Engineer: The target is a NifU C-terminal domain-containing protein from Actinomycetes, associated with the NIF system of iron-sulfur cluster assembly.

Its sequence is: MSAATDGPVIDQALSSFSDMMAADGYVLSWTPAEAESIVVRIDATPEACADCLVPAPVMQAIMTQALAETPYSVDHVVLPSEAAHG

The starting design is a 91-residue minibinder: SIRRELKRIAREAYRANRKMILDFEFDGRPVRVQIFVVPNSVLVYAQLYRRESPGGRRLLASWLVEVRRENGRLVVTMTVYKEEPFEDEDQ

The predicted pose of the binder on its target:
């Protein structure tokens, strides 16, 4: 058991959401924040569907539920700076 | 109504317990549904778009539907994230 952030647990919990974002051309990554929280970053690929992007509050709600059986939470979501441009 | 159809889709998604993306039309308007499986529930995010959009789709409304089991019954909740006026029958 890791003494630090348990990345595989987080990756597994977020995998369904990550796969769905990838279908629309968005890449999910995360970094540890203070306590047992993470910051989730969403980056657009050149093929990203700008009209398809899930709003940050919705993303946070979904990921919060995905992590419900873990000790981790989402501090905030970082969106692409220019989704249409990529 | 679109809301009734989304709740029906969400209940079916709960029973299937399978992530997926659906694209269809409702009254000629494009609809995109994304189904997320999470512990103890299923979340369905739906986006309704304006008819014909030459430069791209314009979002008219979006909802998040949650289905979970409580005391042996399915409980369905719907949260509105965006809703511009459009023709719809609430029945």

What is the site like?

Analyst: It spans helices and loops, mixing nonpolar side chains with several acidic ones, and the binder meets it mainly with strands. All the structures and binding outcomes here are computed predictions, not measurements.

Engineer: What does Leu64→Glu do, in the binder's fourth strand?

Analyst: Computed binding goes down sharply, so leucine stays. Leu64 rests against target Ile62, while the glutamate candidate has no reliably predicted placement. Putting a charge beside a nonpolar surface is a plausible cause, but there are no trustworthy new contacts to inspect.

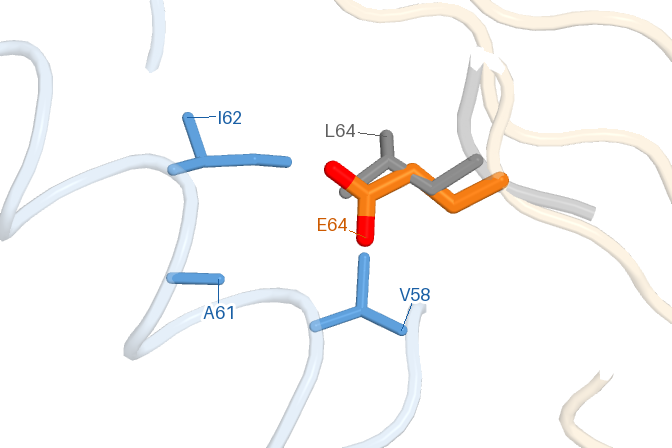
Leu64→Glu, with the old side chain gray, the new one orange, and target Val58, Ala61 and Ile62 blue. Only one of the repeated predictions is pictured each time, with dashes for its possible hydrogen bonds; the text follows the consensus of the predictions, so the two can differ.

Engineer: And Lys19→Asn, in a binder loop?

Analyst: Computed binding goes up, making this the best design so far. Lysine's salt bridge to target Asp19 gives way to a hydrogen bond with target Ser16 and contact with target Met20. Elsewhere, binder Arg57 gains a salt bridge to target Asp51, and binder Tyr81 leaves target Pro57. The shorter side chain may fit better, though those other shifts could contribute.

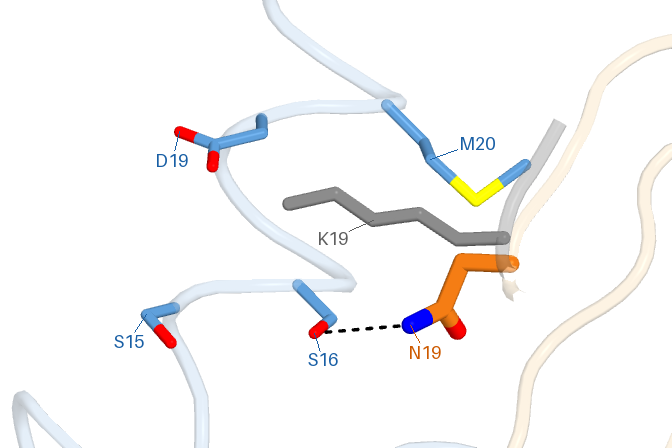
Lys19→Asn beside target Ser15, Ser16, Asp19 and Met20.

Engineer: With Asn19 carried forward, what about Tyr45→Ile in the third strand?

Analyst: It lowers computed binding and is dropped. Tyrosine covers target Val54, Pro55 and Val58; isoleucine keeps both valines but trades Pro55 for Ile62. Although binder Ser62 and Tyr81 pick up target Pro55 and Pro57 respectively, the broad ring seems to suit this patch better.

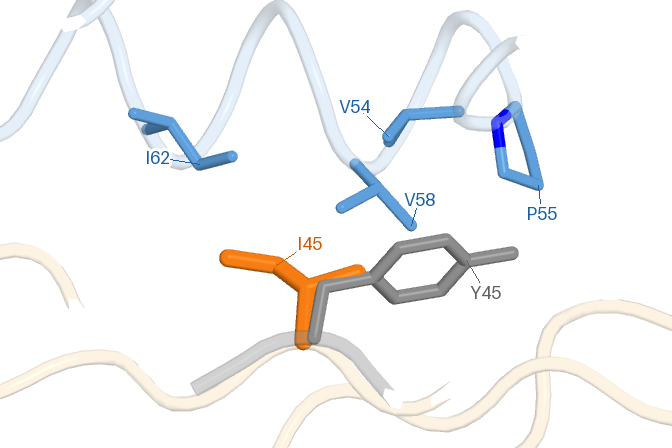
Tyr45→Ile with target Val54, Pro55, Val58 and Ile62.

Engineer: How does the loop mutation Pro39→Lys fare?

Analyst: Computed binding falls a long way. Proline touches target Ala66 and Glu69, whereas lysine touches only Glu69, with no salt bridge despite the opposite charges. The bridge from binder Arg57 to target Asp51 also disappears. Proline stays, and its rigidity may help shape the loop.

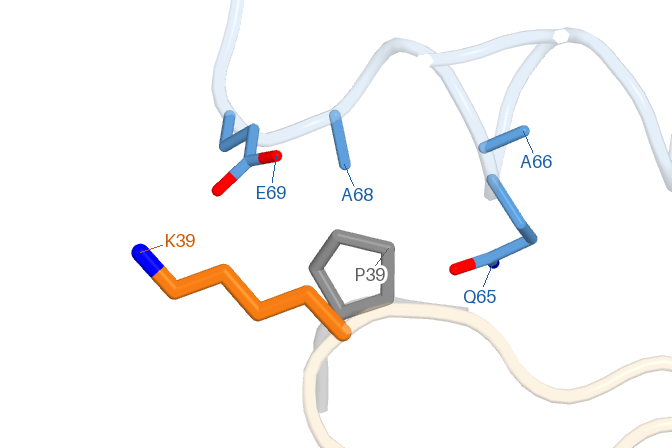
Pro39→Lys near target Gln65, Ala66, Ala68 and Glu69.

Engineer: What happens with Ile21→Tyr in the first strand?

Analyst: Computed binding is essentially unchanged, so isoleucine remains. Both side chains lie against target Met20. Tyrosine adds a hydrogen bond to that residue's backbone and reaches target Ala23, but the extra contacts bring no evident benefit.

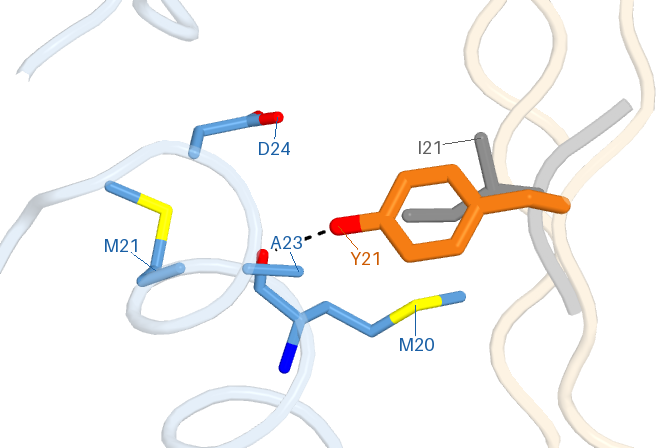
Ile21→Tyr alongside target Met20, Met21, Ala23 and Asp24.

Engineer: And Arg32→Lys in the second strand?

Analyst: Computed binding rises, and this candidate becomes the best design so far. Lysine keeps the salt bridge to target Asp24 and gives up arginine's contact with target Cys52, while binder Tyr49 settles against target Asp51. Perhaps the smaller charged group leaves its neighbours more room.

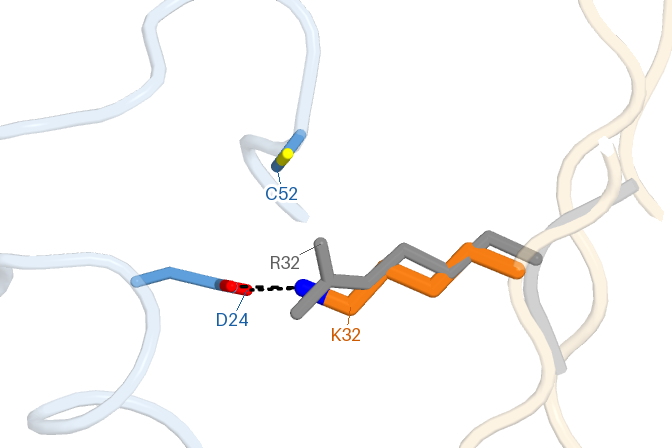
Arg32→Lys with target Asp24 and Cys52.

Engineer: Building on Asn19 and Lys32, what does Gln47→Arg do in the third strand?

Analyst: It sends computed binding far down and is discarded. Like glutamine, arginine touches target Cys52 and hydrogen-bonds to its backbone, and it adds a salt bridge to target Asp24. However, binder Tyr49 loses both its hydrogen bond and its packing with target Asp51. That disruption may outweigh a bridge to an aspartate that already has a partner.

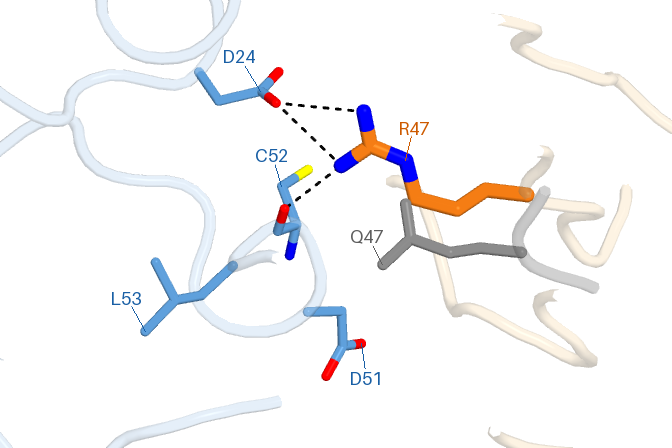
Gln47→Arg among target Asp24, Asp51, Cys52 and Leu53.

Engineer: Back in the loop, what about Pro39→Leu?

Analyst: Computed binding goes down, so proline is retained. Leucine, like lysine, keeps target Glu69 but loses Ala66. Binder Lys32 and Gln34 gain contacts with target Cys52, and binder Phe36 with target Met21, while binder Gln47 loses its hydrogen bond. With both a charged and a nonpolar replacement faring worse, proline's shape probably matters.

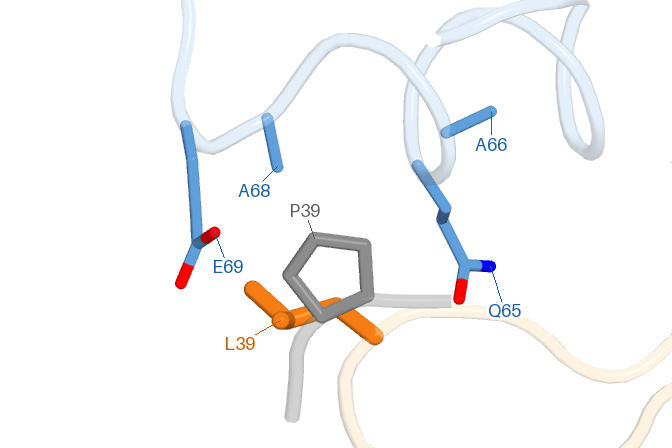
Pro39→Leu near target Gln65, Ala66, Ala68 and Glu69.

Engineer: What comes of Asn19→Trp?

Analyst: Lower computed binding, and asparagine stays. The hydrogen bond to target Ser16 is replaced by ring contacts with target Ser16, Phe17 and Met20. Binder Gln47 gains a hydrogen bond to the backbone of target Asp51, but binder Leu43 loses target Gln65. This loop position may benefit more from a polar partner for Ser16 than from bulk.

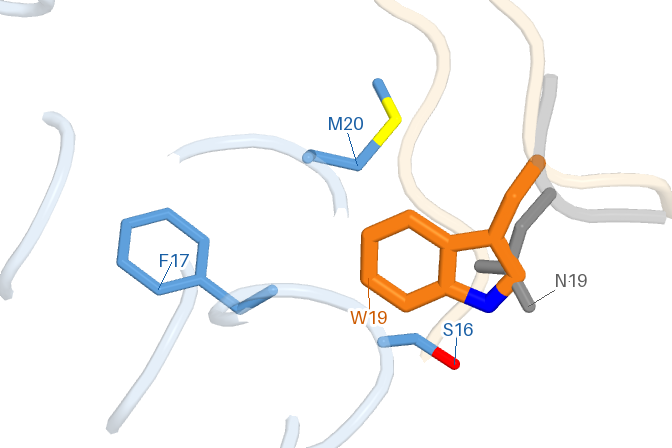
Asn19→Trp beside target Ser16, Phe17 and Met20.

Engineer: How about Arg57→His, in another binder loop?

Analyst: Computed binding drops, and arginine is kept. In the best design so far it lies against target Asp51, which histidine hardly reaches. A long, positive side chain presumably suits that acidic residue better than a shorter, mostly neutral one.

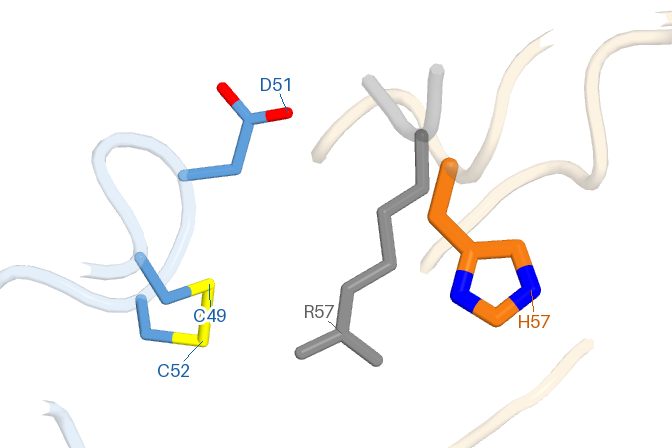
Arg57→His with target Cys49, Asp51 and Cys52.

Engineer: And Gln47→His in the third strand?

Analyst: This candidate goes down in computed binding and is set aside. Histidine preserves glutamine's packing and backbone hydrogen bond with target Cys52, and binder Gln34 gains a hydrogen bond to target Asp24. The contacts do not explain the decline.

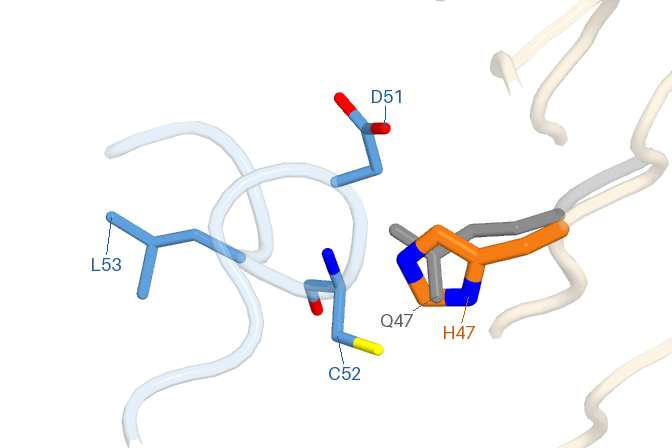
Gln47→His next to target Asp51, Cys52 and Leu53.

Engineer: What does Phe36→Val do in the second strand?

Analyst: Computed binding falls steeply, so phenylalanine stays. Its ring spans target Phe17, Met20 and Ile62, while valine reaches only Met20. Both are nonpolar, which suggests that this spot needs enough size to bridge the target's helices.

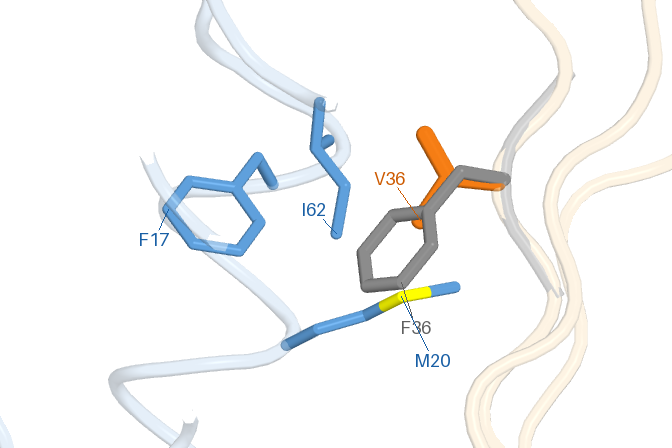
Phe36→Val with target Phe17, Met20 and Ile62.

Engineer: How does Asn19→Glu compare?

Analyst: Computed binding holds about level, and Asn19 remains. Either side chain hydrogen-bonds to target Ser16. Lysine and tryptophan lack that bond and both fare worse than asparagine, which supports the idea that it is useful here.

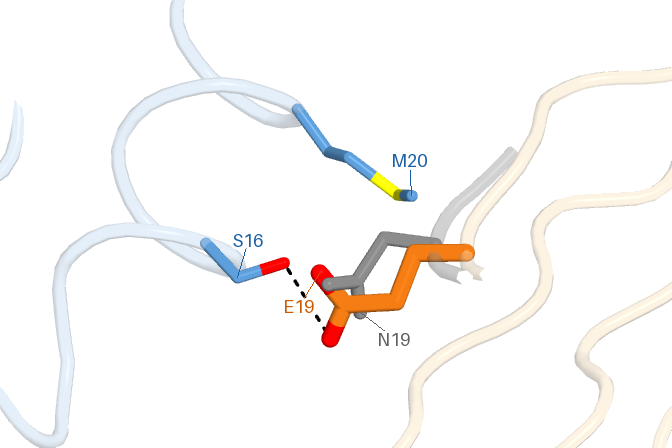
Asn19→Glu beside target Ser16 and Met20.

Engineer: What about Tyr49→Arg in the third strand?

Analyst: The mutation brings computed binding down and is not kept. Arginine still touches target Asp51 and bonds to its backbone as tyrosine does, but forms no salt bridge. Meanwhile binder Gln47 loses its hydrogen bond to target Cys52, hinting that these two binder positions depend on each other.

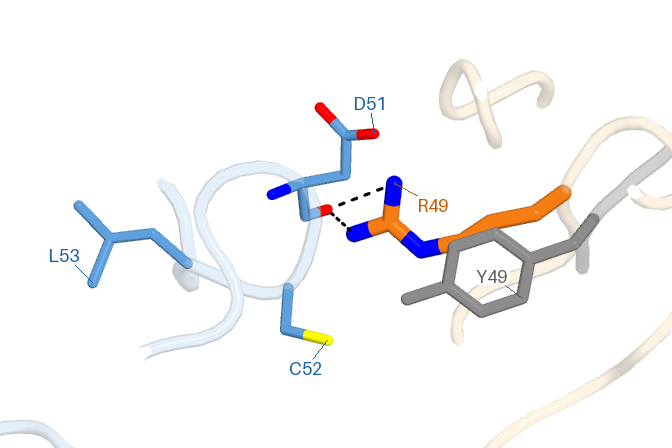
Tyr49→Arg near target Asp51, Cys52 and Leu53.

Engineer: And Val38→Tyr in the second strand?

Analyst: There is a large fall in computed binding, so valine remains. Both residues touch target Gln65 and Ala66, but with tyrosine, binder Ile21, Pro39 and Tyr49 lose their packing against target Met20, Ala66 and Asp51 respectively. The bigger ring may be propping the surfaces apart.

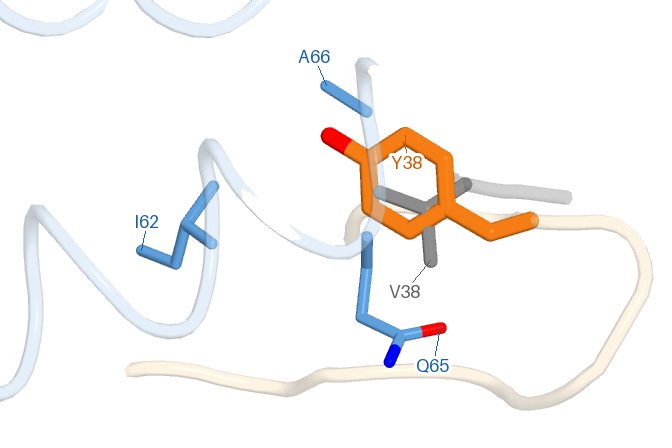
Val38→Tyr alongside target Ile62, Gln65 and Ala66.

Engineer: What happens with Leu43→Met in the third strand?

Analyst: Computed binding goes up, and Met43 joins the best design so far. Methionine keeps leucine's contacts with target Ile62 and Gln65 and also reaches Ala61. Its longer, flexible chain probably follows the helix surface more closely.

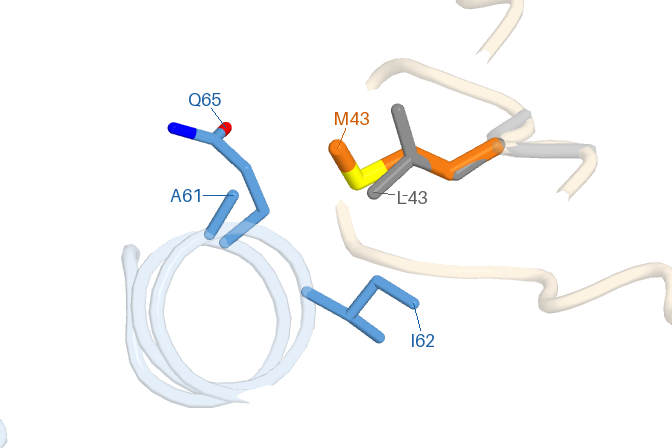
Leu43→Met with target Ala61, Ile62 and Gln65.

Engineer: On that design, what does Met20→Tyr do in the binder's first strand?

Analyst: Computed binding stays much the same, and methionine is retained. Old and new side chains only graze the target's own Met20, so this position appears to contribute little to the interface.

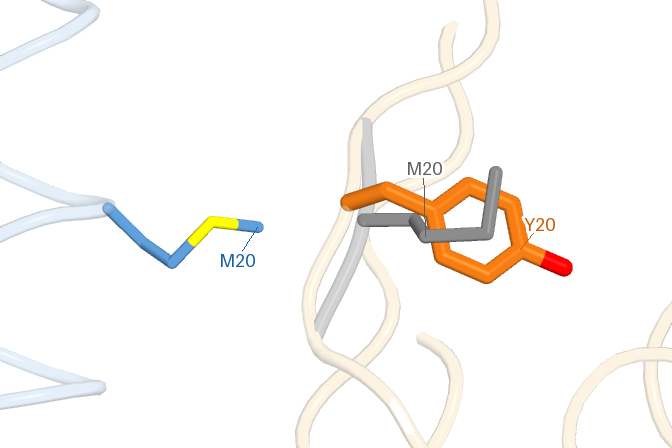
Binder Met20→Tyr near the target's Met20.

Engineer: And next door, Ile21→Glu?

Analyst: Computed binding goes down heavily, so isoleucine stays. Its contact with target Met20 is lost, glutamate brings a negative charge close to target Asp24, and binder Gln47 loses its hydrogen bond to target Cys52. Since tyrosine is tolerated here, repulsion and lost packing are likelier causes than size.

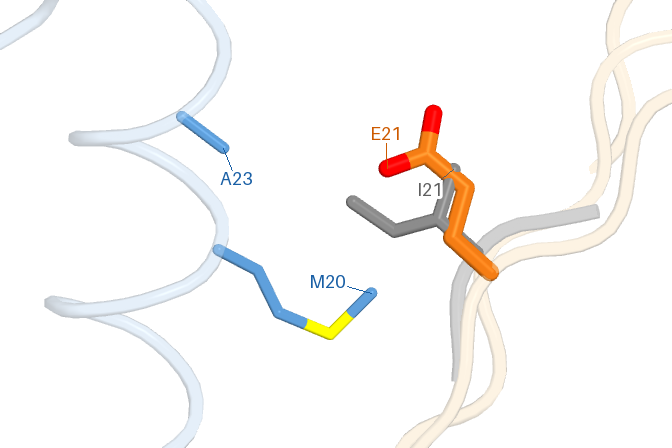
Ile21→Glu beside target Met20 and Ala23.

Engineer: Which design is best overall?

Analyst: The one carrying Lys19→Asn/Arg32→Lys/Leu43→Met. Its computed binding is far above that of the starting design, and its interface is predicted with confidence.

Its sequence is: SIRRELKRIAREAYRANRNMILDFEFDGRPVKVQIFVVPNSVMVYAQLYRRESPGGRRLLASWLVEVRRENGRLVVTMTVYKEEPFEDEDQ

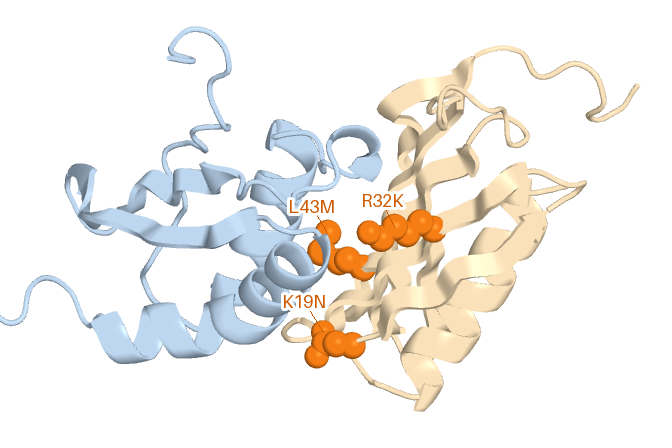
The whole final complex, with the target pale blue, the binder pale orange, and the side chains from Lys19→Asn/Arg32→Lys/Leu43→Met as orange spheres.

Engineer: So what does this target want from a binder?

Analyst: The predictions favor a closely fitted nonpolar centre. That means large rings at binder position 36, across target Phe17, Met20 and Ile62, and at 45, over target Val54, Pro55 and Val58. Flexible methionine suits position 43, against target Ala61, Ile62 and Gln65. Isoleucine or tyrosine at 21 covers target Met20, and binder Leu64 lies against target Val58 in the final model. Compact Val38 and Pro39 on the binder suit the surface around target Ala66.

Around that centre, they favor a hydrogen-bonding partner for target Ser16 at binder position 19, lysine at 32 to pair with target Asp24, and binder Gln47, Tyr49 and Arg57 to engage target Asp51 and Cys52.

They argue against glutamate at binder positions 21 and 64, shrinking the central rings, adding bulk at 38 or replacing the proline at 39. An extra contact alone does not ensure better predicted binding, especially when existing ones are lost along the way.